The target is a YlbF family regulator from a Spirochaetota bacterium.

Target sequence: MSDIEDIKQKAYELANSIAEHPVATRYFSLLQQMNEDEEALQLLSRLVEHGKKLNQKMESGEIDIENDPVSVELREALIEKPLVKEFVTAQNEYLGLIKEIMEILHHRLNP

Starting nanobody, numbered sequentially along the chain: QVQLVQSGGGLVQAGGSLRLSCAASVRGLTILGIGWYRQAPGKQRELVADINSRGSTYYADSGKGRFTISRDNAKNTVYLQMNRLKPEDTAVYYCHAFLLGRGLTDAWGQGTQVTVSS

Every structure and outcome here comes from computer prediction, not from measurement.

Q: The starting nanobody is the first reference. Step 1 puts phenylalanine in place of its Leu29 (CDR1, no steady contact), isoleucine for Asn52 (CDR2, hydrogen-bonded to target Glu76), asparagine for Tyr58 (CDR2, against target Ile79 and Pro82) and arginine for Leu100 (CDR3, against target Gly51). Does this variant lose predicted affinity?

A: Yes, heavily, and it cannot be placed reliably on the target. Isoleucine's side chain cannot hydrogen-bond, which may contribute, but no edit is isolated.

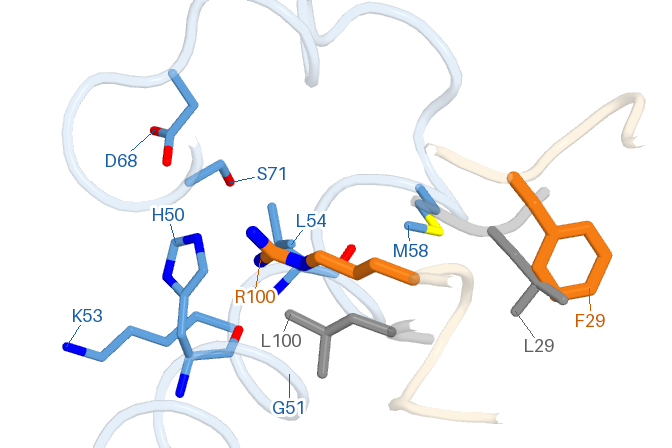
Arg100 and Phe29, overlaid on the reference pose near target Gly51, Leu54 and Met58, with old side chains gray, new ones orange and target residues blue. These views use one predicted model apiece and draw its polar contacts as dashes; the text goes by what most predictions agree on, which may be fewer bonds.

Q: Step 2 puts isoleucine in place of Thr30 (CDR1, against target Ile65), alanine for Thr57 (CDR2, grazing target Ile79), phenylalanine for Tyr58, and isoleucine for Asp106 (CDR3, hydrogen-bonded to target Thr89). Is this a predicted gain of affinity?

A: Yes, and the variant becomes the reference. Ile30 touches target Leu54 as well as Ile65, and Ile106 rests against target Val88, Thr89 and Asn92. Phe58 keeps only target Pro82, while Ala57 remains marginal. Broader nonpolar contact plausibly helps, though the edits share the credit.

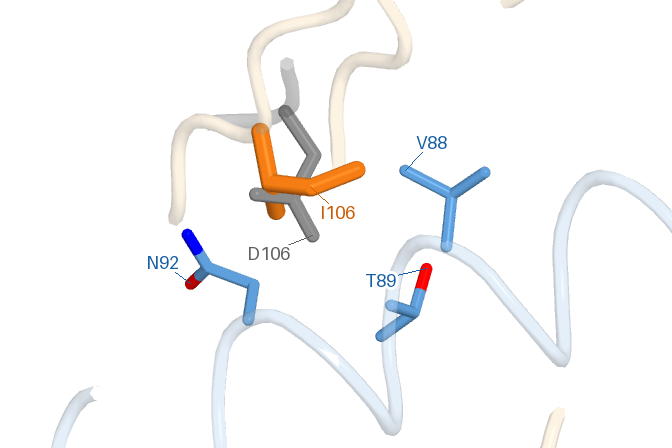
Isoleucine in place of Asp106, beside target Val88, Thr89 and Asn92.

Q: Step 3 puts lysine in place of Asn52 and phenylalanine for Ser56, CDR2 residues that both hydrogen-bond to target Glu76. In CDR3, proline replaces Gly101 (grazing target Gly51 and Asn55) and serine replaces Arg102 (salt-bridged to target Glu59). Would this help or hurt the modelled interaction?

A: Hurt, badly, leaving no dependable pose. Disturbing polar contacts in both loops may be too costly.

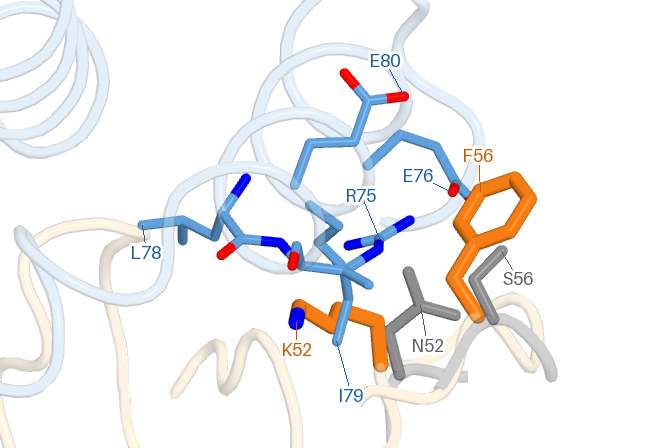
Phe56 and Lys52, overlaid on the reference pose near target Arg75, Glu76 and Ile79.

Q: Step 4 puts phenylalanine in place of Ile51 (CDR2, grazing target Ile79) and asparagine for Ser56. In CDR3, leucine replaces Phe98 (against target Leu78, Lys85 and Val88) and tyrosine replaces Leu104 (against target Leu47 and Val88). Is affinity predicted to fall?

A: Yes, steeply, and the placement is uncertain. Shrinking one CDR3 side chain while enlarging another may spoil their fit around target Val88.

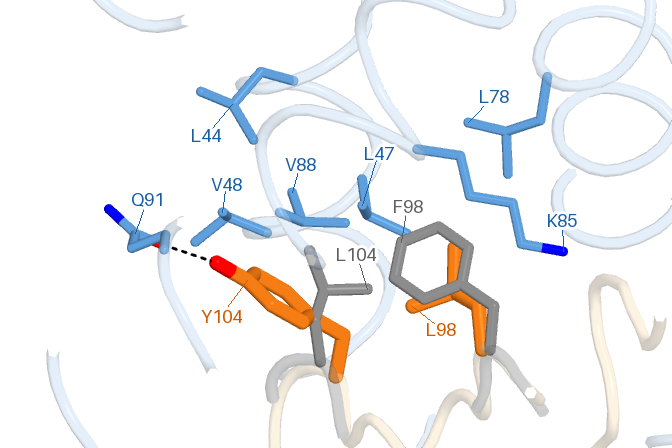
Tyr104 and Leu98 near target Leu47, Leu78 and Val88.

Q: Step 5 puts arginine in place of both Ser56, which touches target Glu76 and Ile79, and Leu100, which touches target Gly51. Does this pair raise predicted affinity?

A: No, it reduces it sharply. Arg56 forms salt bridges with target Glu76 and Glu80, and Arg100 still meets target Gly51. However, binder Ile30 loses target Leu54 and Ile65, and binder Leu32 loses target Leu47. The added charge pairs apparently cannot offset the lost CDR1 packing.

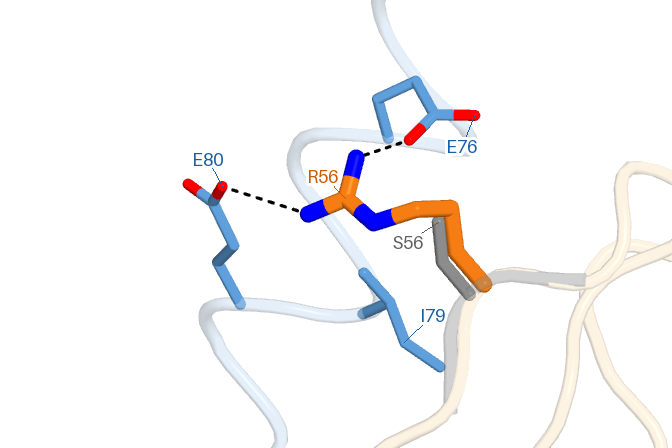
Arginine in place of Ser56, beside target Glu76, Ile79 and Glu80.

Q: Step 6 puts serine in place of Asp50 (CDR2, salt-bridged to target Lys85) and methionine for Leu104 (against target Leu47 and Val88). Would that be expected to help or hurt binding?

A: Hurt, greatly, with no trustworthy complex emerging. Serine cannot supply the negative charge that suits the lysine, though the more flexible methionine could also matter.

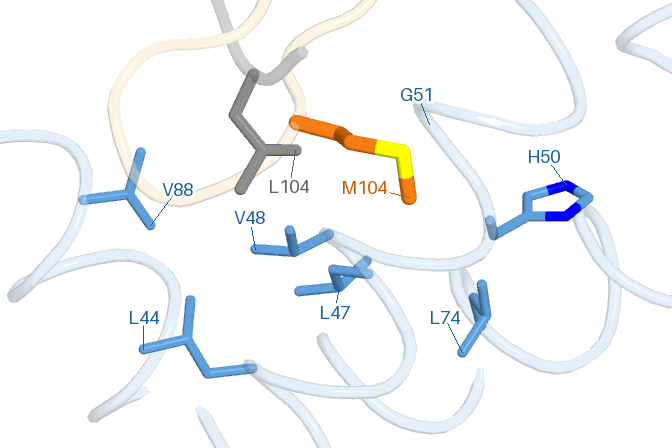
Methionine in place of Leu104, near target Leu44, Leu47 and Val88.

Q: Step 7 puts arginine in place of Ser53 (CDR2, hydrogen-bonded to target Arg75), tyrosine for Arg54 (CDR2, salt-bridged to target Glu76), leucine for Arg102 (paired with target Glu59) and tryptophan for Leu104. Does the variant lose predicted affinity?

A: Yes, a great deal, and its position is unresolved. Removing the partners of these glutamates and adding positive charge near target Arg75 are plausible causes.

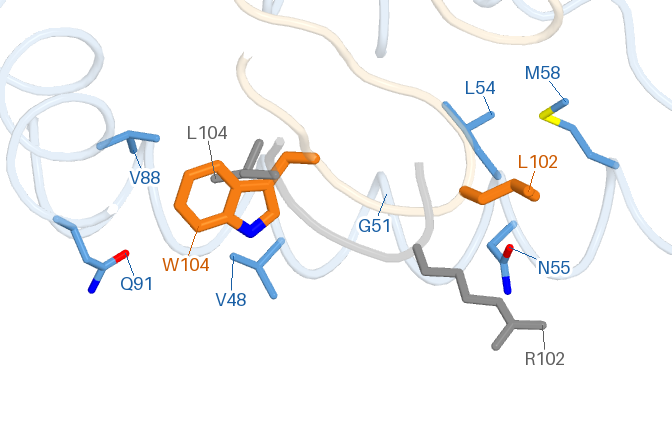
Trp104 and Leu102 near target Val48, Asn55 and Val88.

Q: Step 8 edits CDR1, with methionine in place of Ile30 (against target Leu54 and Ile65) and lysine for Leu32 (against target Leu47 and Leu78). Is this a gain in computed affinity?

A: No, it is a large loss, without a credible pose. A charged lysine probably suits those target leucines poorly, although methionine's part is unknown.

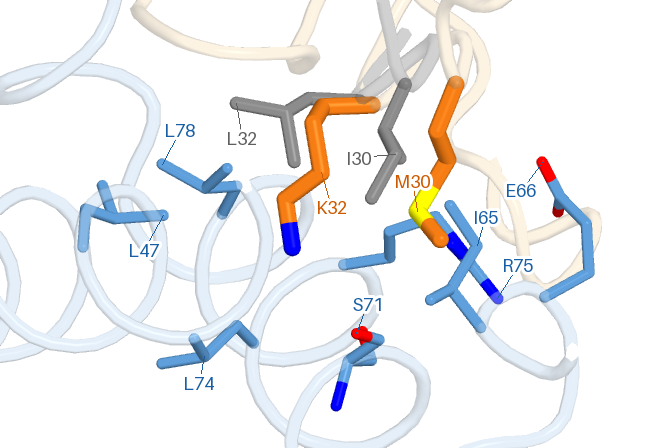
Met30 and Lys32, overlaid on the reference pose near target Leu47, Ile65 and Leu78.

Q: Step 9 puts lysine in place of Gly28 and asparagine for Gly35, CDR1 residues that graze target Met58 and Lys85 respectively. Isoleucine replaces Leu100 and valine replaces Leu104. Would these edits help or hurt predicted binding?

A: Hurt, severely, and the docking is unreliable. The glycine sites may lack room, or the new CDR3 side chains, branched nearer the backbone, may fit less well.

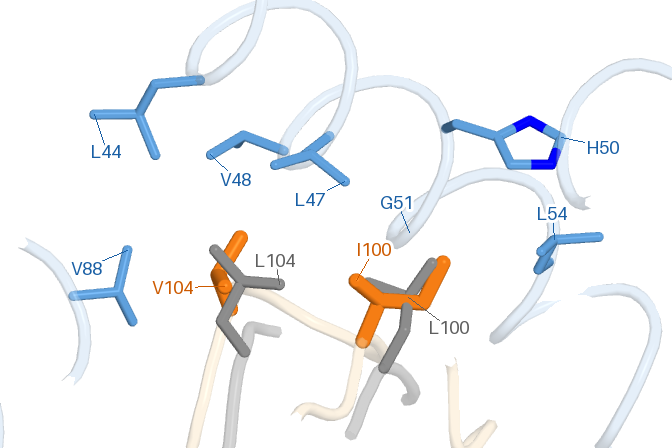
Val104 and Ile100 near target Leu47, Gly51 and Val88.

Q: Step 10 puts histidine in place of Arg54 (against target Val72 and Glu76), phenylalanine for Ala57, leucine for Phe98 (against target Leu78, Lys85 and Val88) and serine for Gly101. Does modelled affinity drop?

A: Yes, markedly, with no convincing arrangement. As in step 4, losing the Phe98 ring is a suspect, but so is losing the Arg54 salt bridge.

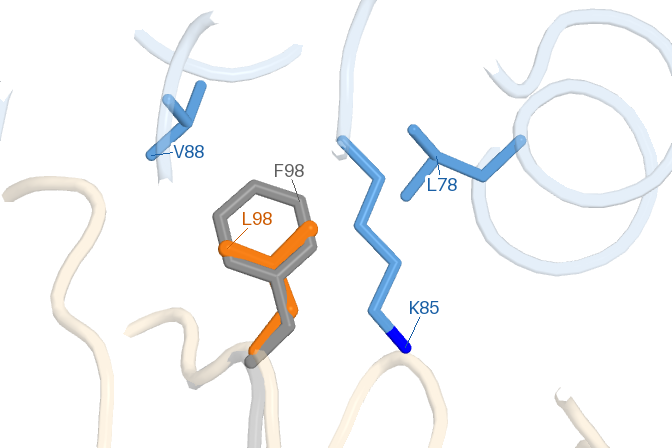
Leucine in place of Phe98, near target Leu78, Lys85 and Val88.

Q: Step 11 restores threonine in place of Ile30 and aspartate for Ile106, with arginine for Leu100. Histidine replaces Asn52, which touches target Ile79 and hydrogen-bonds to target Glu76 and the Arg75 backbone. Is affinity predicted to improve?

A: No, it falls far, and the pose is doubtful. The reversions surrender nonpolar surface, and histidine may be too bulky to copy asparagine's bonds.

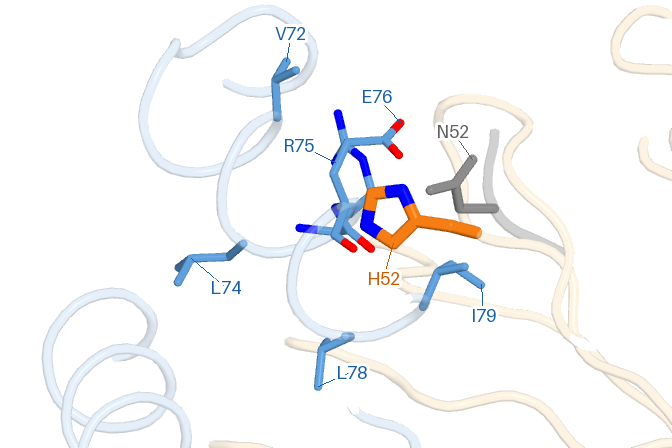
His52, overlaid on the reference pose near target Arg75, Glu76 and Ile79.

Q: Step 12 again puts histidine in place of Asn52 and aspartate for Ile106, now with threonine for Ala57 and tyrosine for Phe58 (against target Pro82). Would this help or hurt the computed interaction?

A: Hurt, greatly, again without a reliable placement. Apart from Ile30 and His52 this is the starting sequence, so suspicion falls on histidine, though the reversions may also cost.

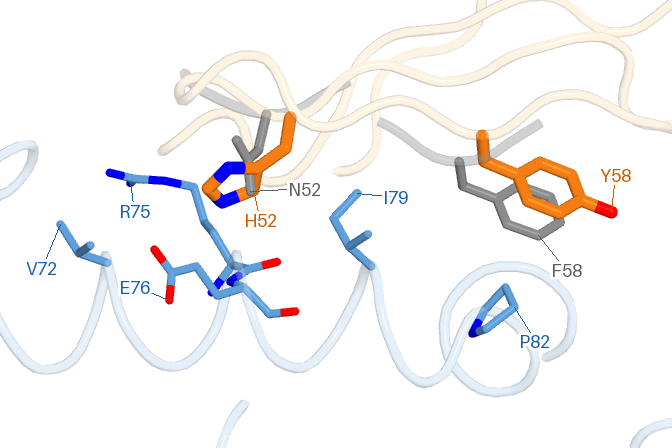
His52 and Tyr58 near target Glu76, Ile79 and Pro82.

Q: Step 13 puts threonine in place of Asn52 (bonded to target Arg75 and Glu76) and isoleucine for Leu100 (against target Gly51). Does this variant lose predicted affinity?

A: Yes, substantially, and no pose is well supported. Threonine is polar but may be too short for asparagine's bonds. Ile100, also present in step 9, cannot be cleared either.

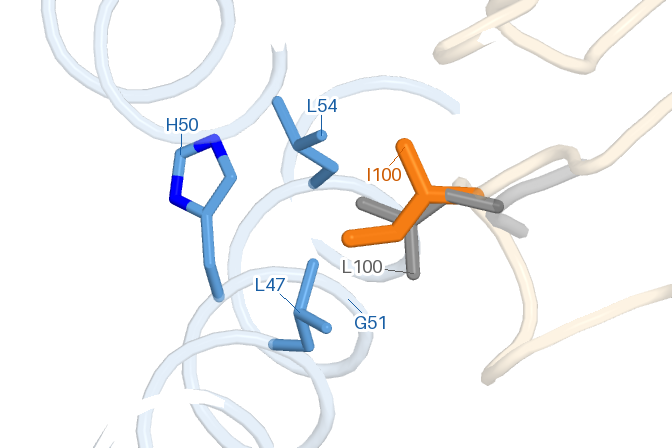
Isoleucine in place of Leu100, near target Leu47, Gly51 and Leu54.

Q: Step 14 puts tyrosine in place of Gly28, isoleucine for Phe58, and aspartate for both Asn52 and Ser56, the hydrogen-bond partners of target Glu76. Is this a predicted gain of affinity?

A: No, it is a large loss. Tyr28 reaches target Met58 and Ile65, Ile58 meets target Ile79, and Asp52 forms a salt bridge with target Arg75. Yet Asp56 has no steady contact, and neither aspartate bonds to target Glu76, whose like charge probably repels them.

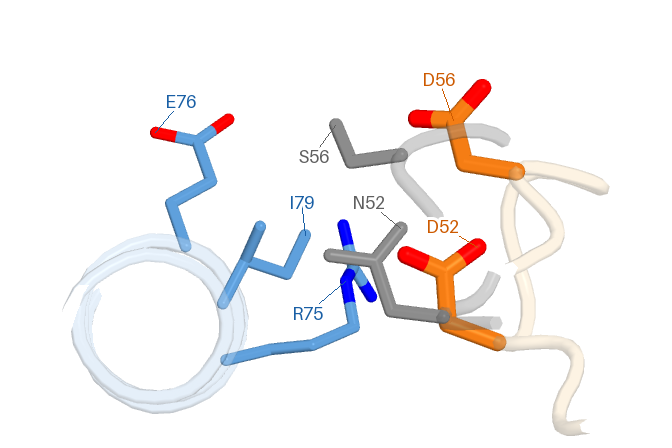
Asp52 and Asp56 near target Arg75, Glu76 and Ile79.

Q: Step 15 puts serine in place of Gly28, tyrosine for Leu32 (against target Leu47 and Leu78), asparagine for Arg102 (paired with target Glu59) and valine for Ile106. Would modelled binding be helped or hurt?

A: Hurt, badly, with the placement left uncertain. Crowding at position 32 or the missing salt bridge could be responsible.

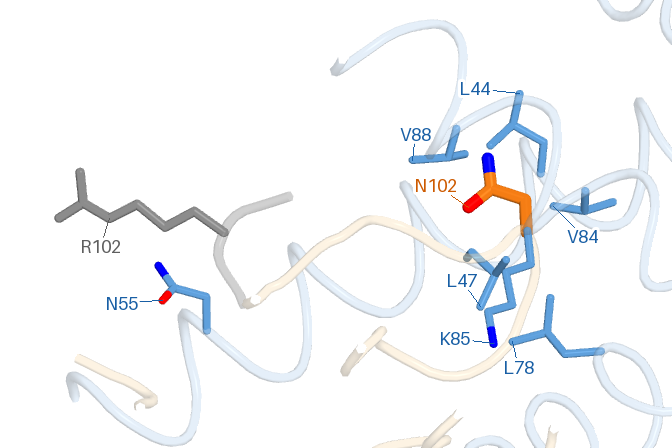
Asn102, overlaid on the reference pose, with target Leu47, Asn55 and Val88 shown.

Q: Step 16 puts arginine in place of Leu100 (against target Gly51) and asparagine for Ile106 (against target Val88, Thr89 and Asn92). Does the variant lose predicted affinity?

A: No, it gains, and becomes the reference. Arg100 stays against target Gly51 and hydrogen-bonds to the backbone of target Leu47. Asn106 touches target Thr89 and hydrogen-bonds to target Asn92. These bonds may outweigh the CDR1 contacts lost with target Leu47 and Leu54. Arg100 also appeared in losing steps 1, 5 and 11, so its value seems to depend on the accompanying edits.

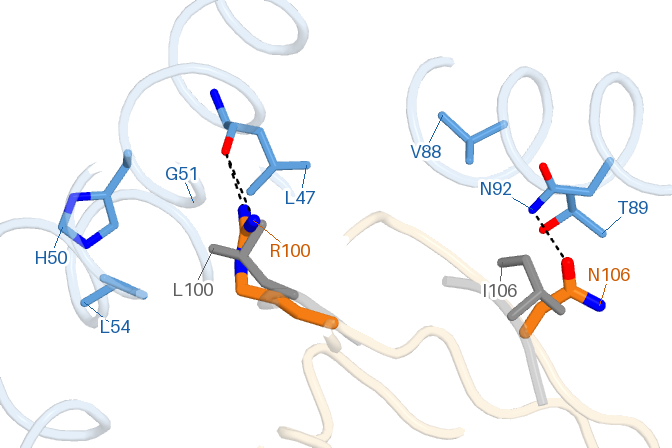
Arg100 and Asn106 near target Leu47, Gly51, Thr89 and Asn92.

Q: Step 17 puts phenylalanine in place of Ile31 (CDR1, grazing target Arg75), leucine for Asn52, histidine for Arg100 (bonded to the target Leu47 backbone) and threonine for Gly101. Does predicted affinity rise?

A: No, it drops sharply, and no pose is dependable. Leucine lacks asparagine's polar amide, and histidine may lack arginine's reach.

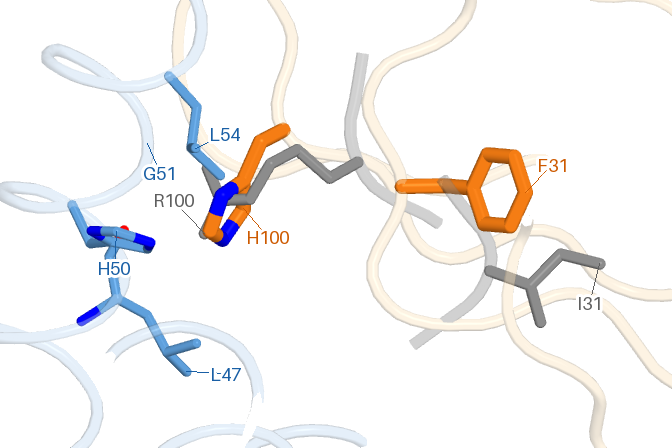
His100 and Phe31, with target Leu47, Gly51 and Leu54 shown.

The best design is that of step 16, carrying Ile30, Ala57, Phe58, Arg100 and Asn106. It has a confidently modelled interface and is predicted to bind far better than the start.

Final sequence: QVQLVQSGGGLVQAGGSLRLSCAASVRGLIILGIGWYRQAPGKQRELVADINSRGSAFYADSGKGRFTISRDNAKNTVYLQMNRLKPEDTAVYYCHAFLRGRGLTNAWGQGTQVTVSS

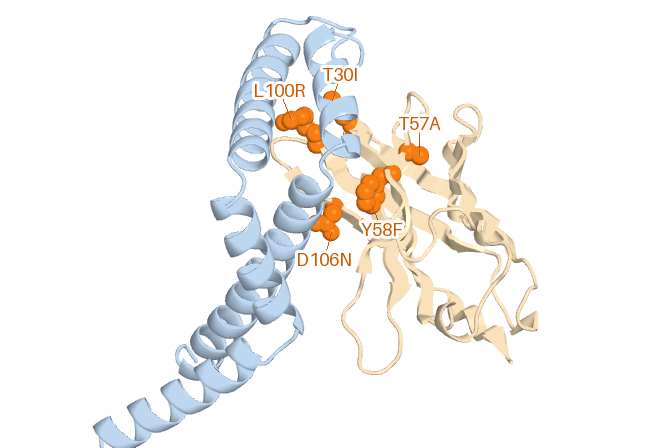
The final complex, with the target pale blue, the binder pale orange and side chains that differ from the start as orange spheres.

The predictions favor nonpolar binder side chains along the target's helices: Leu32, Phe98 and Leu104 over target Leu47, Leu78 and Val88, and Phe58 against target Pro82, with Ile30 meeting target loop residue Ile65. They also favor precise polar partners: Asn52, Arg54 and Ser56 for target Glu76, Asp50 for target Lys85, and framework Arg45 for target Glu93. Arg100 and Asn106 are favored together, as hydrogen-bond donors with suitable reach.

They disfavor acids facing target Glu76, lysine among the target's leucines, and new salt bridges that come at the expense of packing. Every variant replacing Asn52, Ser56, Phe98, Arg102 or Leu104 fares far worse, though none of those edits is tested alone.